Designing a minibinder against Alba

The target was Alba, a DNA/RNA-binding protein from archaea of the TACK group.

Target sequence: MEESALIIVSTKKPVMNYVTACVTAFNSGHRKLLLRARGRSISSAVDVVNLLKSGFLSGLKVERVGVGSEDVDGGNDPVSFIEIEISRP

Starting binder, 91 residues: MKKPVKVLFVYDEKTEYLSVYIESEDPEELGELIKKNIDKIKELKVSEEGVEVVLKGPKLFYEVYVVMYRSTLEANGYEIVELKEKIIKKQ

Co-folded model of the target and the binder:
């Protein structure tokens, strides 16, 4: 499997739940994961990556980081987002 | 056809050590699998009955370690026929 699996990080669940999801995805055979988060969830996505590197997967590579903004349906205020692509060697 | 293992997790809240005991019919093969797939190990001992792994981490990491060991074993041809957990509480 060479394609990135998408993981949407939000504040609905604790950060450690997303860390677990990443470990499970890598162990099921995915080599690359794409973490995406909006607004206040952006710091959570960064936290997930940092926790993975420091606690579980020291060889984790951050392939790219993308930032941007998008319009939210029903509102006038754009919402910032981040995309973080990570891989396991 | 899967290889049976029995797993015991013992977490000490005061010292923050996690000990993972895995009974296996082929402990040397299991030990090599763990070394290759699991990071941050403080100690790994192979005996005739199985493998003992020691890690250190905050209680917050405990569930991730359990998932990591479980998913690593299951992805590599092992069947966990018994899983037990013991938490040694602070005073």
């Amino acid at each position: 499997m060479e394609e990135s699996a998408l993981i949407i990080v939000s504040t609905k669940k604790p950060v450690m739940n997303y860390v677990t999801a990443c470990v499970t995805a890598f162990n099921s055979g995915h080599r690359k994961l794409l973490l995406r988060a909006r607004g206040r969830s952006i710091s959570s996505a960064v936290d997930v990556v940092n926790l993975l590197k420091s606690g579980f997967l020291s060889g984790l590579k951050v392939e790219r980081v993308g930032v941007g903004s998008e319009d939210v349906d029903g509102g006038n205020d754009p919402v910032s987002f981040i995309e973080i692509e990570i891989s396991r060697p | 056809m899967k290889k049976p293992v029995k797993v015991l997790f013992v977490y000490d809240e005061k010292t923050e050590y996690l000990s993972v005991y895995i009974e296996s019919e082929d402990p040397e093969e299991l030990g090599e699998l763990i070394k290759k797939n699991i990071d941050k190990i403080k100690e790994l001992k192979v005996s005739e009955e199985g493998v003992e792994v020691v890690l250190k981490g905050p209680k917050l990491f405990y569930e991730v370690y359990v998932v990591m060991y479980r998913s690593t074993l299951e992805a590599n041809g092992y069947e966990i026929v018994e899983l037990k957990e013991k938490i040694i509480k602070k005073q």

The target's site comprised a helical face running from M16 to N27, a second helical stretch from L51 to F56, the loop that follows it, and R88. The binder met it mainly with its second helix and the loop after its first. All structures and binding effects here were predicted by evaluating computer models of the interface, and none was measured. Changes always refer to binder residues, and each design was compared with the working design, the best up to that point.

1. L60D+V64T, in the second helix, was favored by the calculation and became the working design. D60 only grazed the target's M16, where leucine had rested. T64 kept valine's contacts with target M16 and F56 but traded V19 for T20, gaining a hydrogen bond there. This design alone could not apportion the credit.

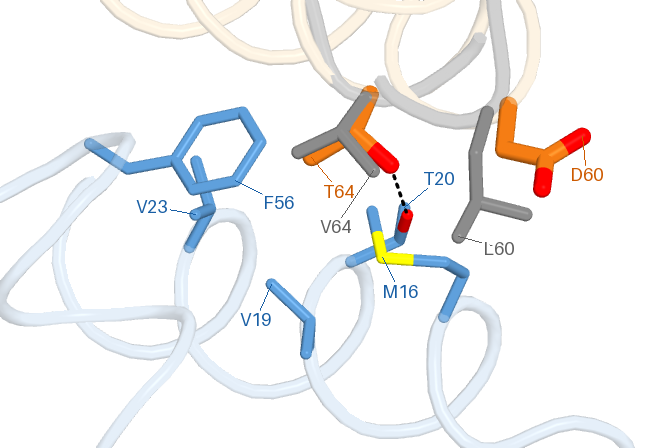
V64T and L60D near target M16, V19, T20 and F56, with old side chains gray, new ones orange and target residues blue. Here and below, any dashes link polar atoms that lie close in one sampled model; only those that persist from model to model count as bonds in the text.

2. The calculation favored K40F, in the loop, and it was carried forward. Lysine had touched target S54 and G55 and hydrogen-bonded to the S54 backbone. Phenylalanine gave up that bond but extended the contact to F56 and S58, suggesting that a broad ring suited this surface.

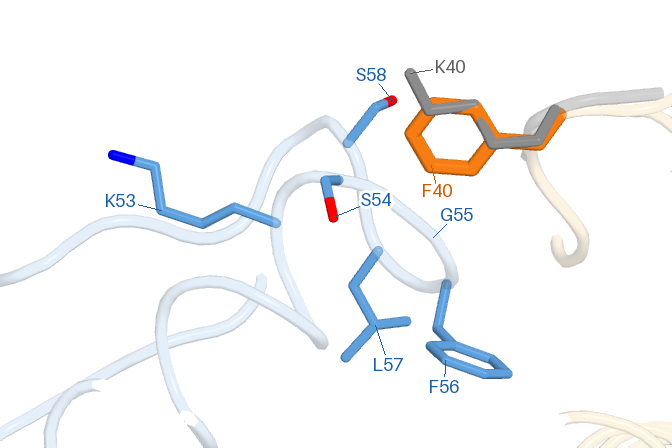
K40F beside target S54, G55, F56 and S58.

3. D60L was favored and joined the working design. The restored leucine again lay against target M16, a nonpolar neighbor that probably suited it better than a charged carboxylate. This implied that V64T had supplied the first design's gain.

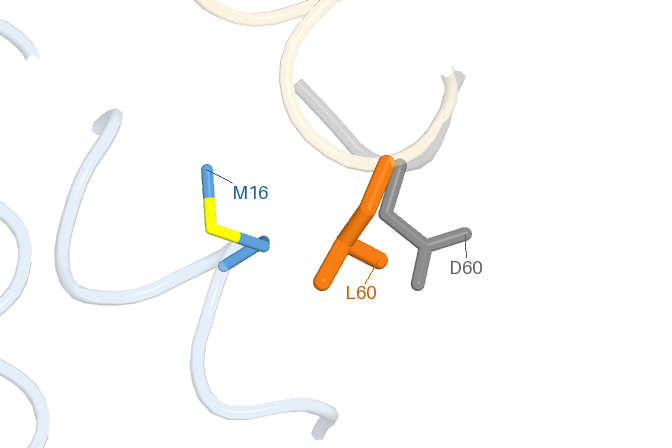
D60L next to target M16.

4. Y65S, in the second helix, was strongly disfavored and was dropped. Tyrosine had leaned against target F56, and with serine the model found no reliable binding arrangement. Losing the large aromatic side chain plausibly removed a support for the interface.

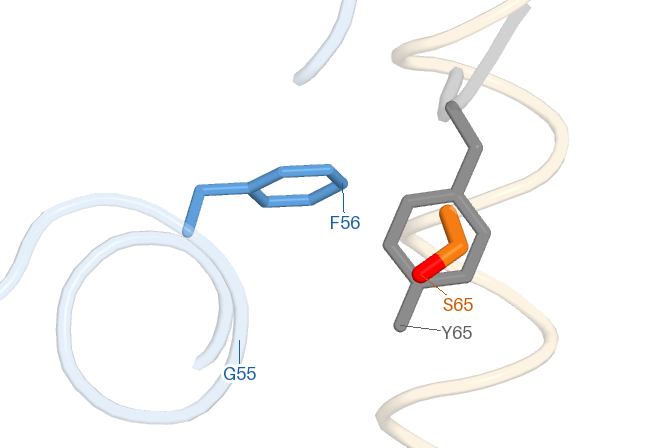
Y65S near target G55 and F56.

5. A75V left the prediction essentially unchanged and was not kept. Alanine and valine alike only skimmed target N27 from this far end of the second helix, so the added bulk found no new partner.

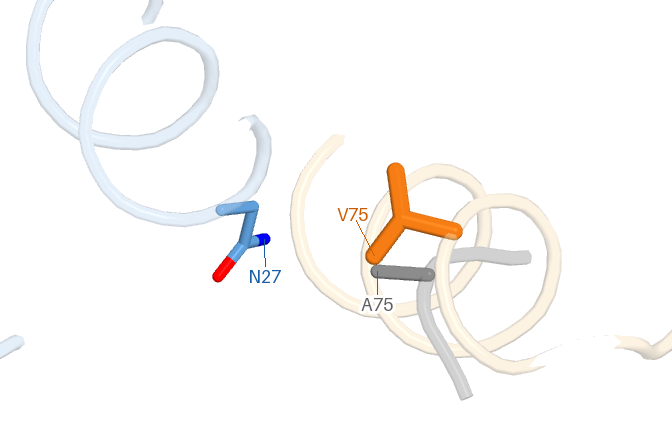
A75V near target N27.

6. The calculation strongly disfavored Y65F+T72N, and the working design stood. Y65 had contacted target F56, and T72 had hydrogen-bonded to target N27. The variant could not be placed with confidence, leaving open whether the missing tyrosine hydroxyl, the new amide or both were responsible.

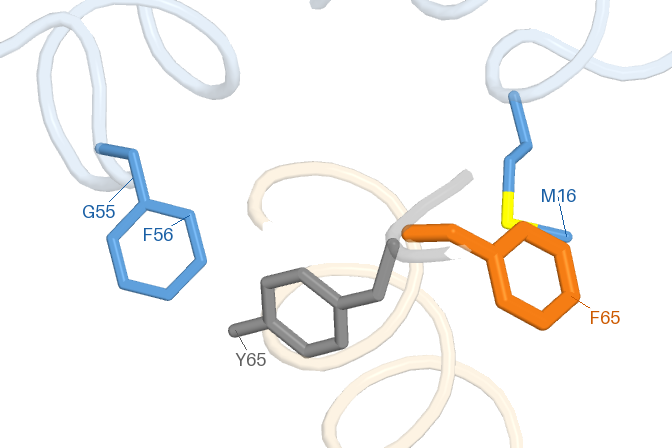
Y65F near target M16, G55 and F56.

7. F40N was heavily disfavored and was set aside. Asparagine touched target G55 and hydrogen-bonded to its backbone, but lost the ring's contacts with S54, F56 and S58. The bond apparently could not replace that coverage.

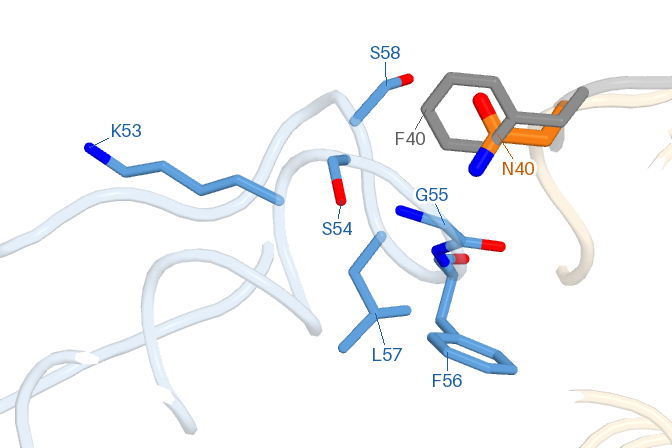
F40N beside target S54, G55, F56 and S58.

8. T64V was disfavored by the calculation, so threonine stayed. Valine regained target V19 and kept M16 and F56, but lost the packing and hydrogen bond with T20. Because these side chains are nearly the same shape, the comparison pointed to the value of threonine's hydroxyl.

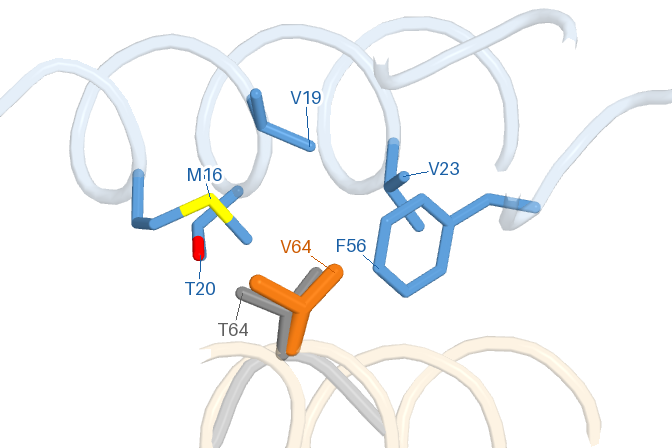
T64V among target M16, V19, T20 and F56.

9. With F40A, the design was strongly disfavored and went no further. Alanine's methyl group only brushed target G55, leaving the stretch from S54 to S58 largely uncovered. Nonpolar character without size seemed insufficient.

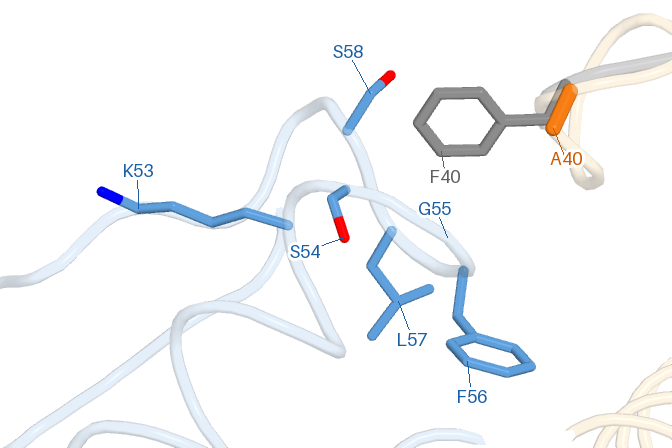
F40A facing the target segment from K53 to S58.

10. The calculation was indifferent to L60I, and leucine was retained. Isoleucine scarcely reached target M16, much like the earlier aspartate, yet carried no evident cost. The contacts did not explain that difference, though being nonpolar may have mattered more here than a close fit.

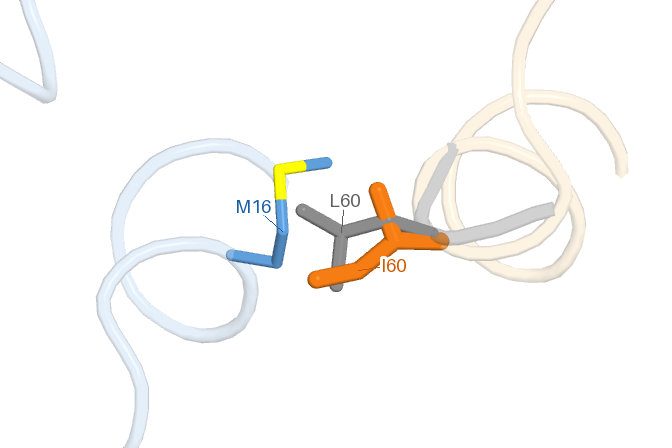
L60I next to target M16.

11. D39L+Y65L was strongly disfavored and was discarded. D39, in the loop, had hydrogen-bonded to target S58, while Y65 had rested against target F56. Leucines offered neither a carboxylate nor a ring, and no dependable complex emerged, so the effects could not be separated here.

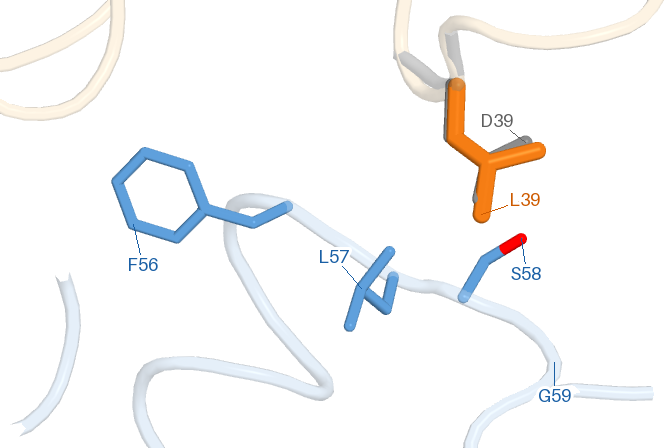
D39L, laid onto the earlier design's pose, near target F56, L57, S58 and G59.

12. The calculation weighed heavily against F40S, and phenylalanine remained. Serine made only glancing contact with target S54 and G55. Like asparagine and alanine, it was probably too small to span the surface that the ring covered.

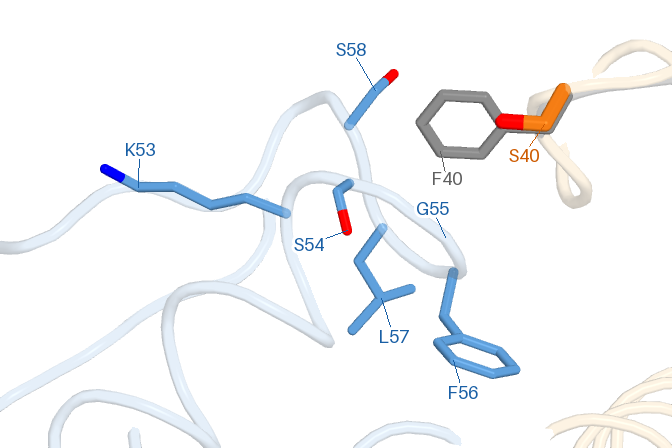
F40S beside target S54, G55, F56 and S58.

13. F61I+S71L, both in the second helix, was strongly disfavored and was not adopted. F61 had nestled against the target's nonpolar M16, L51 and F56, and S71 had touched and hydrogen-bonded to target N27. The variant's placement was uncertain, and losing either the ring or the hydroxyl could have been the cause.

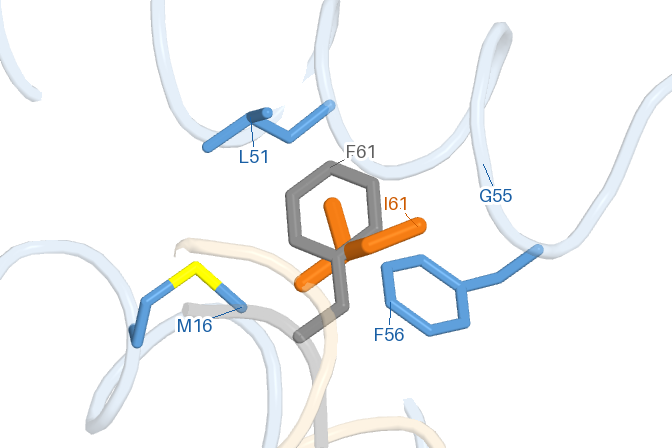
F61I among target M16, L51, G55 and F56.

14. M68N, in the second helix, was favored by the calculation and entered the working design. Asparagine preserved methionine's contact with target V23 and added hydrogen bonding to target N27 through both side chain and backbone. The binder's F61 also gained contact with target G55. An amide likely suited this spot because it could pair with the amide of N27.

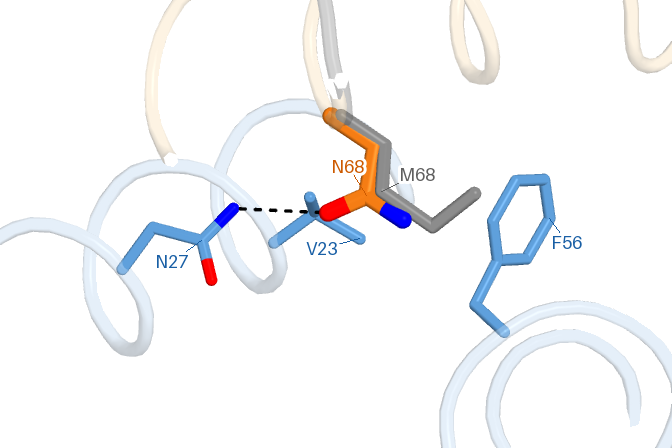
M68N near target V23, N27 and F56.

15. On its own, D39L was strongly disfavored, and aspartate was kept. Leucine lay against target L57, but the packing and hydrogen bonds with target S58, to both its side chain and backbone, disappeared. The binder's N68 also lost its backbone bond to target N27. A greasy contact seemed a poor substitute for this polar anchor.

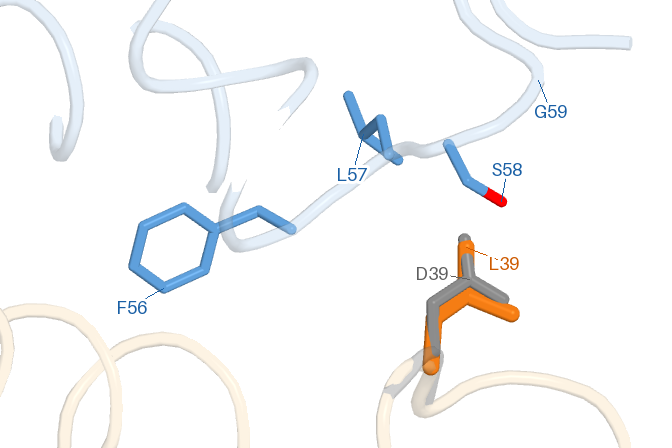
D39L near target F56, L57, S58 and G59.

16. The calculation sharply disfavored T64I, leaving the working design as it was. Like valine, isoleucine contacted target M16, V19 and F56 and offered T20 no hydrogen bond. Its extra bulk may have deepened the penalty, although the contacts did not show why.

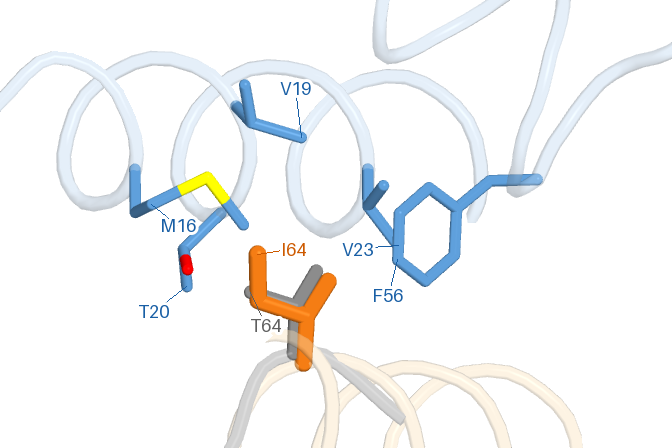
T64I among target M16, V19, T20 and F56.

17. N37H, in the first helix, was neither favored nor disfavored and was not taken up. The backbone of N37 had hydrogen-bonded to target R88, whereas histidine lay only at the edge of contact. That bond appeared to contribute little.

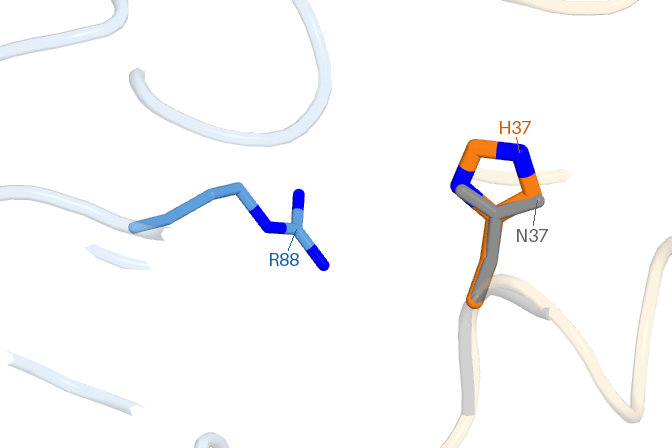
N37H near target R88.

18. T64N was strongly disfavored by the calculation, and threonine was retained. Asparagine still touched target M16 and F56, hydrogen-bonded to T20 and added a bond to the M16 backbone, but no longer packed against T20. Hydrogen bonding alone thus seemed insufficient, and threonine's compact pairing of methyl and hydroxyl probably fitted this partly nonpolar spot better.

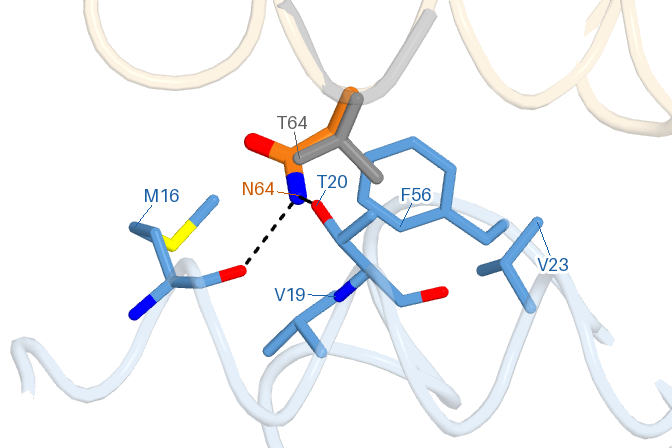
T64N among target M16, V19, T20 and F56.

The best overall was design 14, which differed from the start by K40F+V64T+M68N. The calculation favored it by a wide margin over the starting binder, and its interface was modelled with confidence.

Final sequence: MKKPVKVLFVYDEKTEYLSVYIESEDPEELGELIKKNIDFIKELKVSEEGVEVVLKGPKLFYETYVVNYRSTLEANGYEIVELKEKIIKKQ

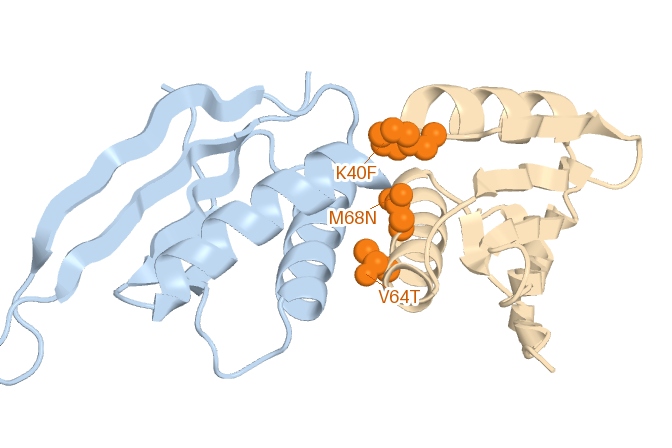
The whole final complex, with the target pale blue, the binder pale orange and side chains that differ from the start as orange spheres.

The predictions favored a binder that covered the target's nonpolar patch and supplied well-fitted polar partners around it. In the binder's loop, that meant aspartate at 39 to hold target S58 and a broad ring at 40 across target S54, G55, F56 and S58. In the second helix, it meant leucine or isoleucine at 60 near target M16, threonine at 64 against target T20, tyrosine at 65 against target F56, and asparagine at 68 to pair with target N27. Binder F61, S71 and T72 also sat in the interface, but were changed only in pairs, so their individual importance remained unresolved.

The calculation disfavored small side chains at 40, serine at 65, leucine at 39, aspartate at 60, and valine, isoleucine or asparagine at 64, while the changes at 37 and 75 made little difference. A new hydrogen bond tended to improve predicted binding when the surrounding packing was preserved, and not when it came at that packing's expense.